A histidine sits on one strand of this PadR-like family transcriptional regulator from the Terrabacteria group, with a proline-containing loop and charged side chains nearby. The binder modelled against this site is a nanobody. Every structure and verdict here comes from computation, and no affinity has been measured.

The target, possibly one domain of the protein: MDVQLKRGLLEVGVLAVIRNEPSYGYRIIKDMEPYVSLSESTLYTILKRLEDTKMLRVKTVEHNSRLRKYYHITKEGMDKIEEFKEYWADIKALAKLIIGEEAI

The starting nanobody: QVQLVESGGGLVQPGGSLRLSCAASGFTISDAVMGWYRQAPGKQRELVARFGLFGDLYYADSVKGRFTISGDNAKNTVYLQMNSLKPEDTAVYYCNAFVYGRDAPDGLAKYWGQGTQVTVSS

A model of the two together, with the target as the first chain:
């Protein structure tokens, strides 16, 4: 899978994991694991891009004398998830062309 | 000791209005993520509205334009104003809070109220 295409899908996947409650890096990896295996470096690159594009915001808290970053989805992040649902029909149509039958 | 106490539920006719209240104690609502969830019989609990830590507001598509979440920091209380109520809004409504604190597991604690019943029927 092209790195740019995979990254775009993973970004929406991360937003979906945090849509209902704030989460932190290790927990996000664990929650993503049934769907995709993520390295920490890949996850933090994704989180940085999502923060830079205002799809999430960060709250740093002290826990066990260490700092932990909690990631909060924004309204823009929620809108991004909804936007993906609109693109799903186009993805399905293209997949039918590529696979050569009604596989989806 | 953290407590969330919901009130304001009841029986209402379609098209009617109700205002739910969630009085919080043991933490300051401006330091928390506050939300309303609902659960109809036989269904999973679903997020209805959320007042995010950074002021972001979220509403489920099924309630947009009809429900409004708000907070009163002086009373440490979160409200859900429910207008144009429909039979499908019938559920137990729960207040929820995510509260940060260094003594909480993982630095974040989750709390639920006991719920308040909303019934919309003619």
């Amino acid at each position: 899978m092209d790195v740019q295409l995979k990254r775009g899908l993973l970004e929406v996947g991360v937003l979906a994991v945090i849509r209902n409650e704030p989460s932190y890096g290790y927990r996000i990896i664990k929650d993503m694991e049934p769907y995709v295996s993520l390295s920490e470096s890949t996850l933090y690159t994704i989180l940085k891009r999502l923060e830079d594009t205002k799809m999430l915001r960060v709250k740093t808290v002290e826990h066990n004398s260490r700092l932990r970053k909690y990631y909060h989805i924004t309204k823009e992040g929620m809108d991004k998830i909804e936007e993906f649902k609109e693109y799903w029909a186009d993805i399905k149509a293209l997949a039918k062309l590529i696979i050569g039958e009604e596989a989806i | 000791q953290v407590q969330l106490v919901e009130s304001g539920g009841g029986l209402v006719q379609p098209g009617g209005s109700l205002r739910l209240s969630c009085a919080a104690s043991g933490f300051t609502i401006s330091d928390a993520v506050m939300g309303w969830y609902r659960q109809a019989p036989g269904k999973q609990r679903e997020l209805v509205a959320r007042f995010g830590l950074f002021g972001d507001l979220y509403y489920a598509d099924s309630v947009k334009g009809r429900f409004t979440i708000s907070g009163d920091n002086a009373k440490n209380t979160v409200y859900l104003q429910m207008n144009s109520l429909k039979p499908e809004d019938t559920a137990v409504y729960y207040c929820n809070a995510f509260v940060y604190g260094r003594d909480a597991p993982d630095g974040l604690a989750k709390y639920w109220g006991q719920g308040t019943q909303v019934t919309v029927s003619s």

Numbering runs sequentially along each chain, without an antibody scheme. At the start, binder L53, F54 and Y100 surround that histidine, target H72. Binder CDR3 reaches target Y24, H63, R68 and Y70, while binder Y37 and R50 hydrogen-bond to the backbone around target N20. Every substitution is in the binder, and each candidate is compared with the reference, the best design so far.

## Positions 56, 106 and 107

What does D56→W/D106→Y/G107→Q do? It is predicted to be severely damaging, and no reliable bound structure emerges. In CDR2, D56 rests against target T74. In CDR3, D106 forms a salt bridge with target R68 and hydrogen-bonds to Y24, while G107 makes a backbone hydrogen bond to H63. Lost charge and added bulk are both plausible causes.

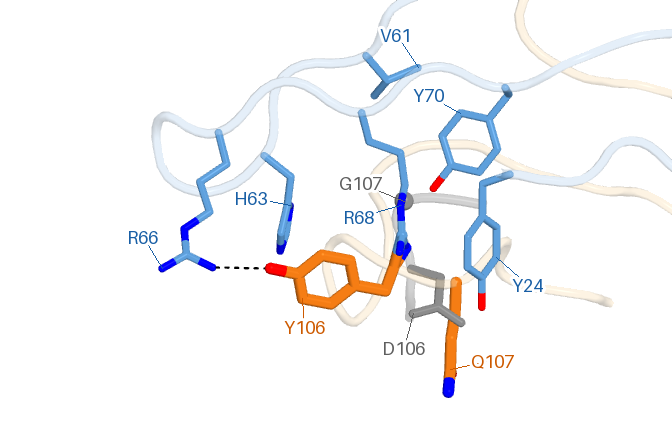
D106→Y and G107→Q near target Y24, H63, R68 and Y70, with old side chains gray, new ones orange and target residues blue. These views use one predicted model apiece and draw its polar contacts as dashes; the discussion ignores those that don't recur across predictions.

## Positions 56 and 98

How does D56→F/F98→I fare? Predicted binding is much weaker. D56 meets target T74, and the CDR3 ring of F98 lies against target E21 and P22. The candidate cannot be placed with confidence, so what the replacements touch is unknown.

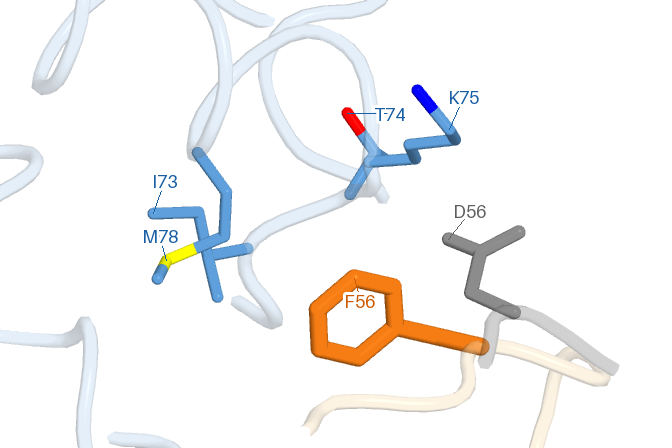
D56→F beside target I73, T74, K75 and M78.

## Positions 53, 58 and 102

What about L53→F/Y58→R/R102→Y? The set is predicted to be damaging, and its binding geometry is uncertain. In CDR2, L53 contacts target K59 and H72, and Y58 leans on M78; R102 in CDR3 only grazes E62 and H63. A charge may suit the methionine poorly, but any of the three could be responsible.

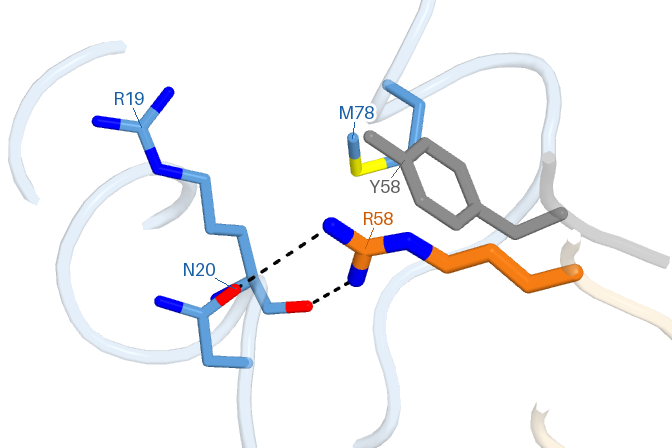
Y58→R with target R19, N20 and M78.

## Positions 33, 106 and 107

Where does V33→I/D106→N/G107→Y lead? It gives far weaker predicted binding and no dependable model. V33, in CDR1, just brushes target H72. Asparagine keeps the shape of D106 without the charge that pairs with target R68, and tyrosine may crowd the backbone contact with H63. Neither effect is isolated.

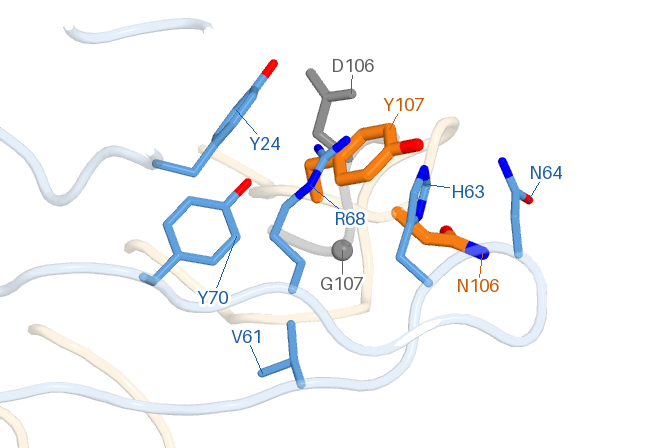
D106→N and G107→Y, laid onto the earlier design's pose, near target Y24, H63, R68 and Y70.

## Tryptophan at 54

What happens with F54→W alone? It is predicted to be advantageous and becomes the reference. Phenylalanine lies across target R57, K59 and H72; tryptophan keeps these contacts and adds V58. The broader ring probably covers more of the strands, including the hydrocarbon stems of the arginine and lysine.

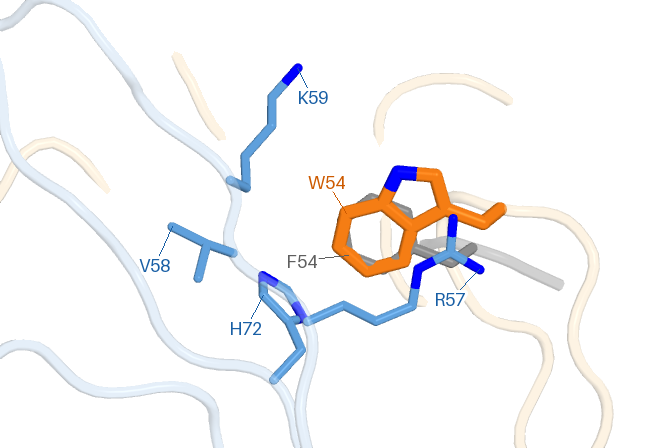
F54→W against target R57, V58, K59 and H72.

## Tyrosine at 54

And W54→Y? Predicted binding is weaker, so tryptophan stays. Tyrosine holds on to target R57 but gives up V58, K59 and H72, and binder P105 loses a backbone hydrogen bond to H63. A new salt bridge from binder D56 to R57 apparently cannot compensate. Ring coverage seems to matter more than aromaticity alone.

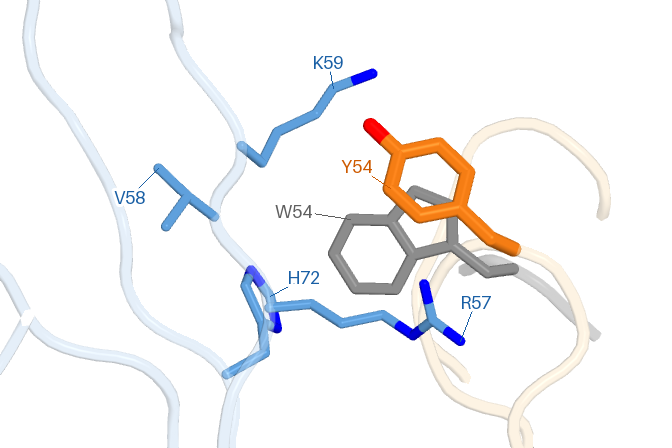
W54→Y beside target R57, V58, K59 and H72.

## Methionine at 102

Does R102→M make a difference? It is predicted to be tolerated, with about the same result, and the reference stands. Neither side chain keeps a consistent contact with the target, which may be why removing the charge matters little.

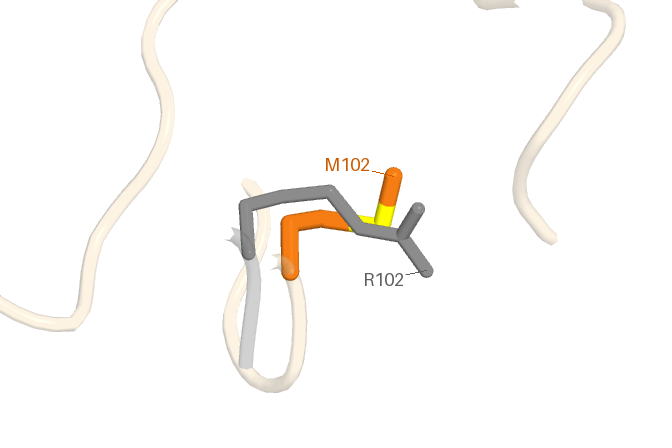
R102→M, with no target residue close enough to draw.

## Positions 57, 98 and 102

How does L57→F/F98→Y/R102→T compare? It is predicted to be damaging, and its placement is unresolved. In the reference, L57 of CDR2 skims target K75, R102 has no lasting partner, and F98 covers E21 and P22. Position 98 has the clearest contacts to disturb, though that does not establish blame.

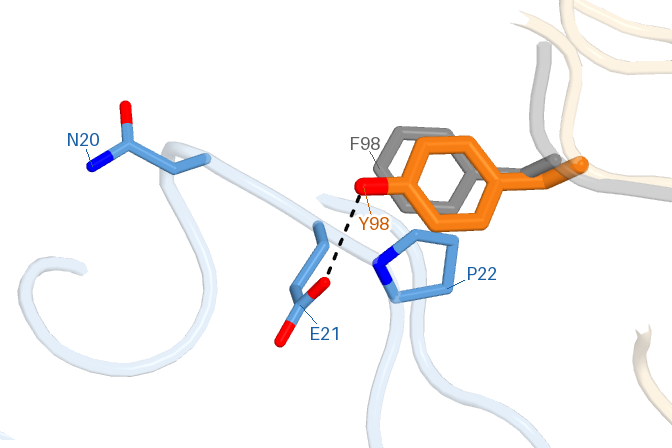
F98→Y near target N20, E21 and P22.

## Positions 50, 107 and 108

What follows from R50→K/G107→T/L108→T? Predicted binding is far weaker, with no trustworthy complex. R50 in CDR2 hydrogen-bonds to the backbone of target R19, G107 lies lightly against H63 and Y70, and L108 contacts P22 and Y70. Lysine has less reach than arginine and threonine less nonpolar surface than leucine, so several losses may combine.

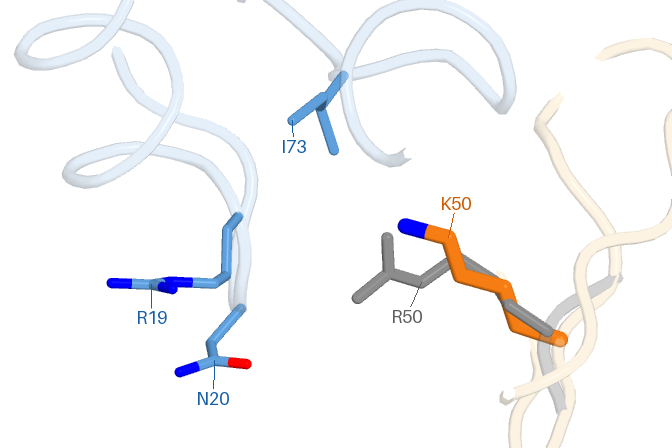
R50→K, laid onto the earlier design's pose, near target R19, N20 and I73.

## Positions 100 and 106

What is the effect of Y100→W/D106→Q? The pair is predicted to be highly damaging and yields no convincing pose. Y100 nestles among target K59, V61, Y70 and H72, hydrogen-bonding to the histidine. Tryptophan lacks its hydroxyl, and glutamine cannot reproduce the salt bridge from D106 to target R68. Either could matter.

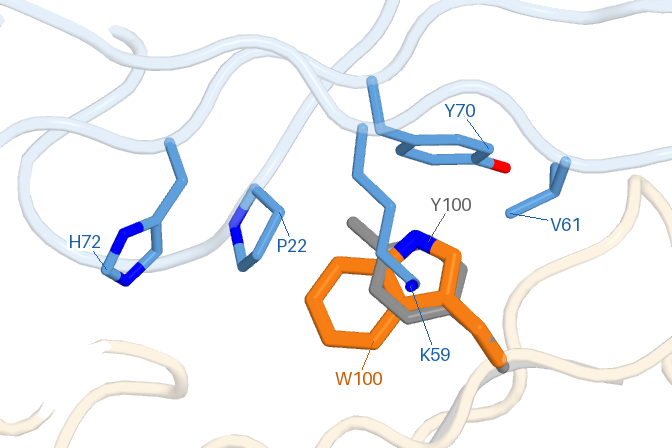
Y100→W among target P22, K59, V61, Y70 and H72.

## Positions 33, 54 and 98

How does V33→S/W54→F/F98→Y turn out? Predicted binding is much weaker, and the docking is unreliable. The candidate shrinks the ring covering target R57 through K59, puts a polar group near H72 and adds a hydroxyl near E21.

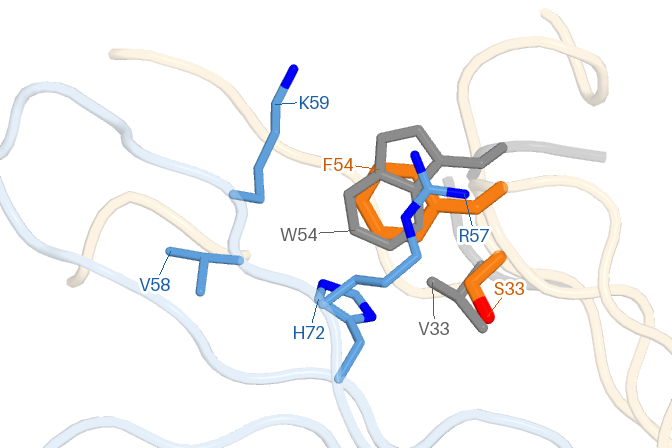
W54→F and V33→S with target R57, V58, K59 and H72.

## Positions 54 and 98

What about just W54→F/F98→Y? This is predicted to be damaging too, though less so, suggesting that serine at 33 adds to the previous loss. F54 retains target R57 and H72 but not V58 or K59. Y98 gains a hydrogen bond to E21 while leaving P22. Elsewhere, binder D56 picks up T74, and Y37 loses its hydrogen bond to N20.

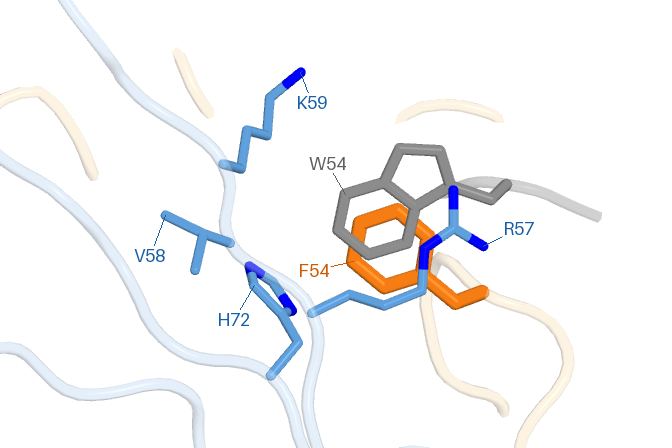
W54→F beside target R57, V58, K59 and H72.

## Positions 57 and 58

What does L57→M/Y58→I bring? Predicted binding is stronger, and both substitutions enter the reference. M57, like leucine, only skims target K75. I58 contacts T74 and K75 as well as the M78 that tyrosine reached. In the binder framework, K64 gains a salt bridge to target D79, Y37 settles against N20 and D61 against E82. The compact isoleucine may let the helix sit closer, although it is not tested alone.

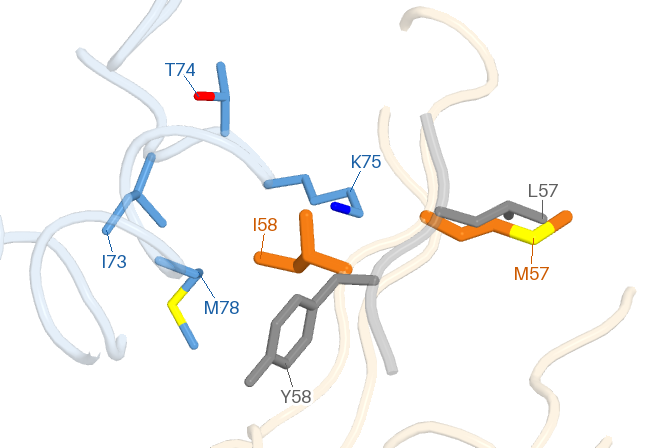
Y58→I and L57→M near target I73, T74, K75 and M78.

## Positions 33, 101 and 102

How about V33→W/G101→D/R102→S? The combination is predicted to be damaging. W33 lies against target P22 and H72, where valine hardly reaches the histidine, but binder W54 loses K59. Serine gives up the salt bridge that R102 makes with target E62 in this reference. Position 101, in CDR3, has no stable contact before or after.

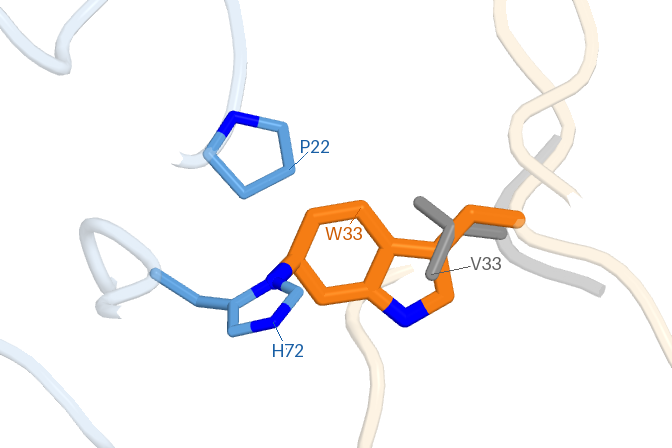
V33→W beside target P22 and H72.

## Tryptophan at 33

What does V33→W do by itself? It is predicted to be tolerated, with no clear gain, and is not kept. The ring again meets target P22 and H72, and binder I58 adds I73. These gains may be offset as W54 loses target V58, and Y37 and R50 each lose an interaction with N20.

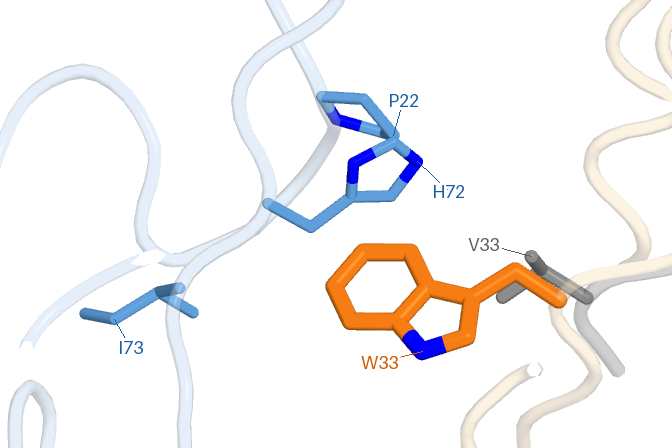
V33→W with target P22, H72 and I73.

## Positions 33 and 101

And V33→W/G101→D? Predicted binding is weaker. W33 contacts target E21, P22 and H72, while W54 loses V58. Since V33→W alone is neutral, the comparison implicates D101. It has no steady partner, so contacts do not explain the cost; the loop may need glycine's flexibility.

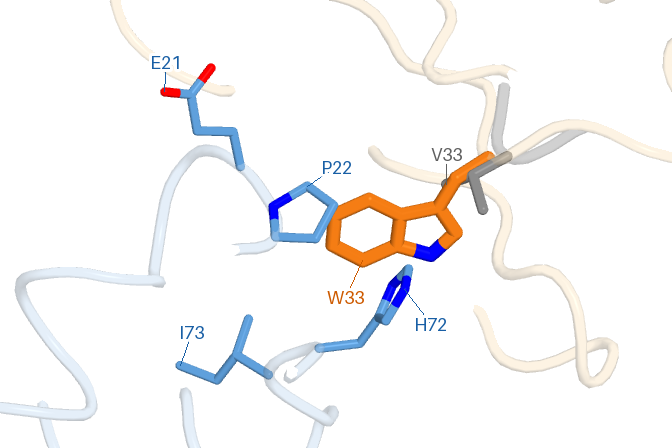
V33→W near target E21, P22, H72 and I73.

## Positions 50 and 98

What comes of R50→V/F98→I? It is predicted to be severely damaging. I98 still contacts target E21 and P22, but valine cannot make R50's hydrogen bond to the N20 backbone. The K64 salt bridge to target D79, the G107 hydrogen bond to H63 and Y37's packing against N20 also disappear. Losing arginine is a plausible cause, though isoleucine may contribute.

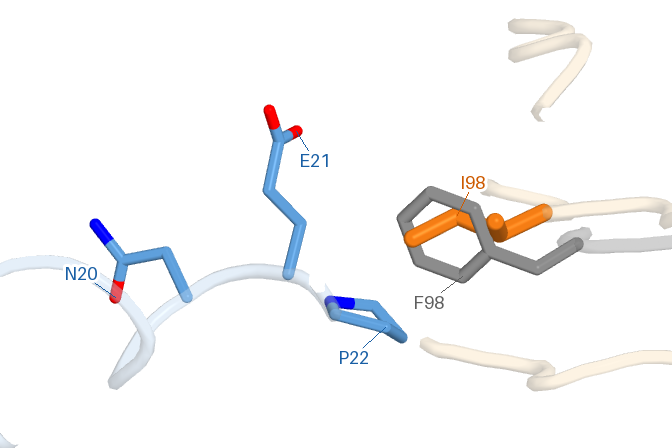
F98→I beside target N20, E21 and P22.

## Positions 33, 98 and 110

How does V33→W/F98→G/K110→R perform? It is predicted to be advantageous and becomes the reference. G98 gives up target E21 and P22, while W33 covers both, along with H72. In CDR3, R110 keeps lysine's salt bridge to E21 and also lies against it, despite the nearby positive charge of target R27. Removing one ring may make room for the other, which would fit V33→W being neutral alone, but the glycine and arginine effects are not separated.

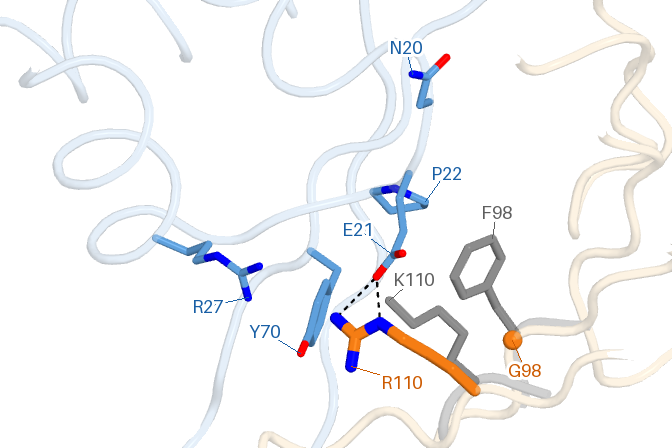
K110→R and F98→G near target N20, E21, P22, R27 and Y70.

## What this target wants

The best design overall carries V33→W/F54→W/L57→M/Y58→I/F98→G/K110→R. Its predicted binding is far stronger than the start's, and its modelled interface is moderately confident.

Its sequence: QVQLVESGGGLVQPGGSLRLSCAASGFTISDAWMGWYRQAPGKQRELVARFGLWGDMIYADSVKGRFTISGDNAKNTVYLQMNSLKPEDTAVYYCNAGVYGRDAPDGLARYWGQGTQVTVSS

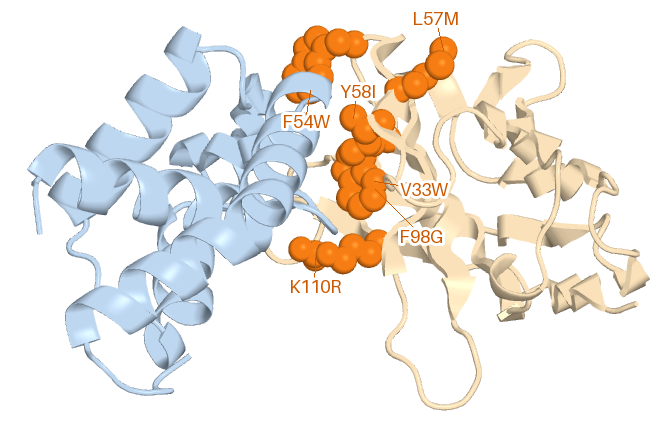
The final complex, with the target pale blue, the binder pale orange and side chains that differ from the start as orange spheres.

The predictions favor aromatic cover around target H72. The clearest case is tryptophan at binder 54, which outperforms phenylalanine and tyrosine. Y100 supplies a ring and a hydrogen bond, and W33 spans target H72, E21 and P22 in a design that also has G98 and R110. At the target helix, they favor the compact, nonpolar I58 beside M78, tested together with M57.

The polar contacts to preserve run from binder Y37 and R50 to the target N20 backbone, D106 to R68, K64 to D79, and a positive side chain at 110 to E21. Position 102 tolerates methionine in the one single-site test.

The predictions argue against smaller rings at 54, aspartate at 101 and probably serine at 33. Every candidate that replaces R50, D106 or G107 is predicted to bind far more weakly, although each carries other substitutions that may share the blame.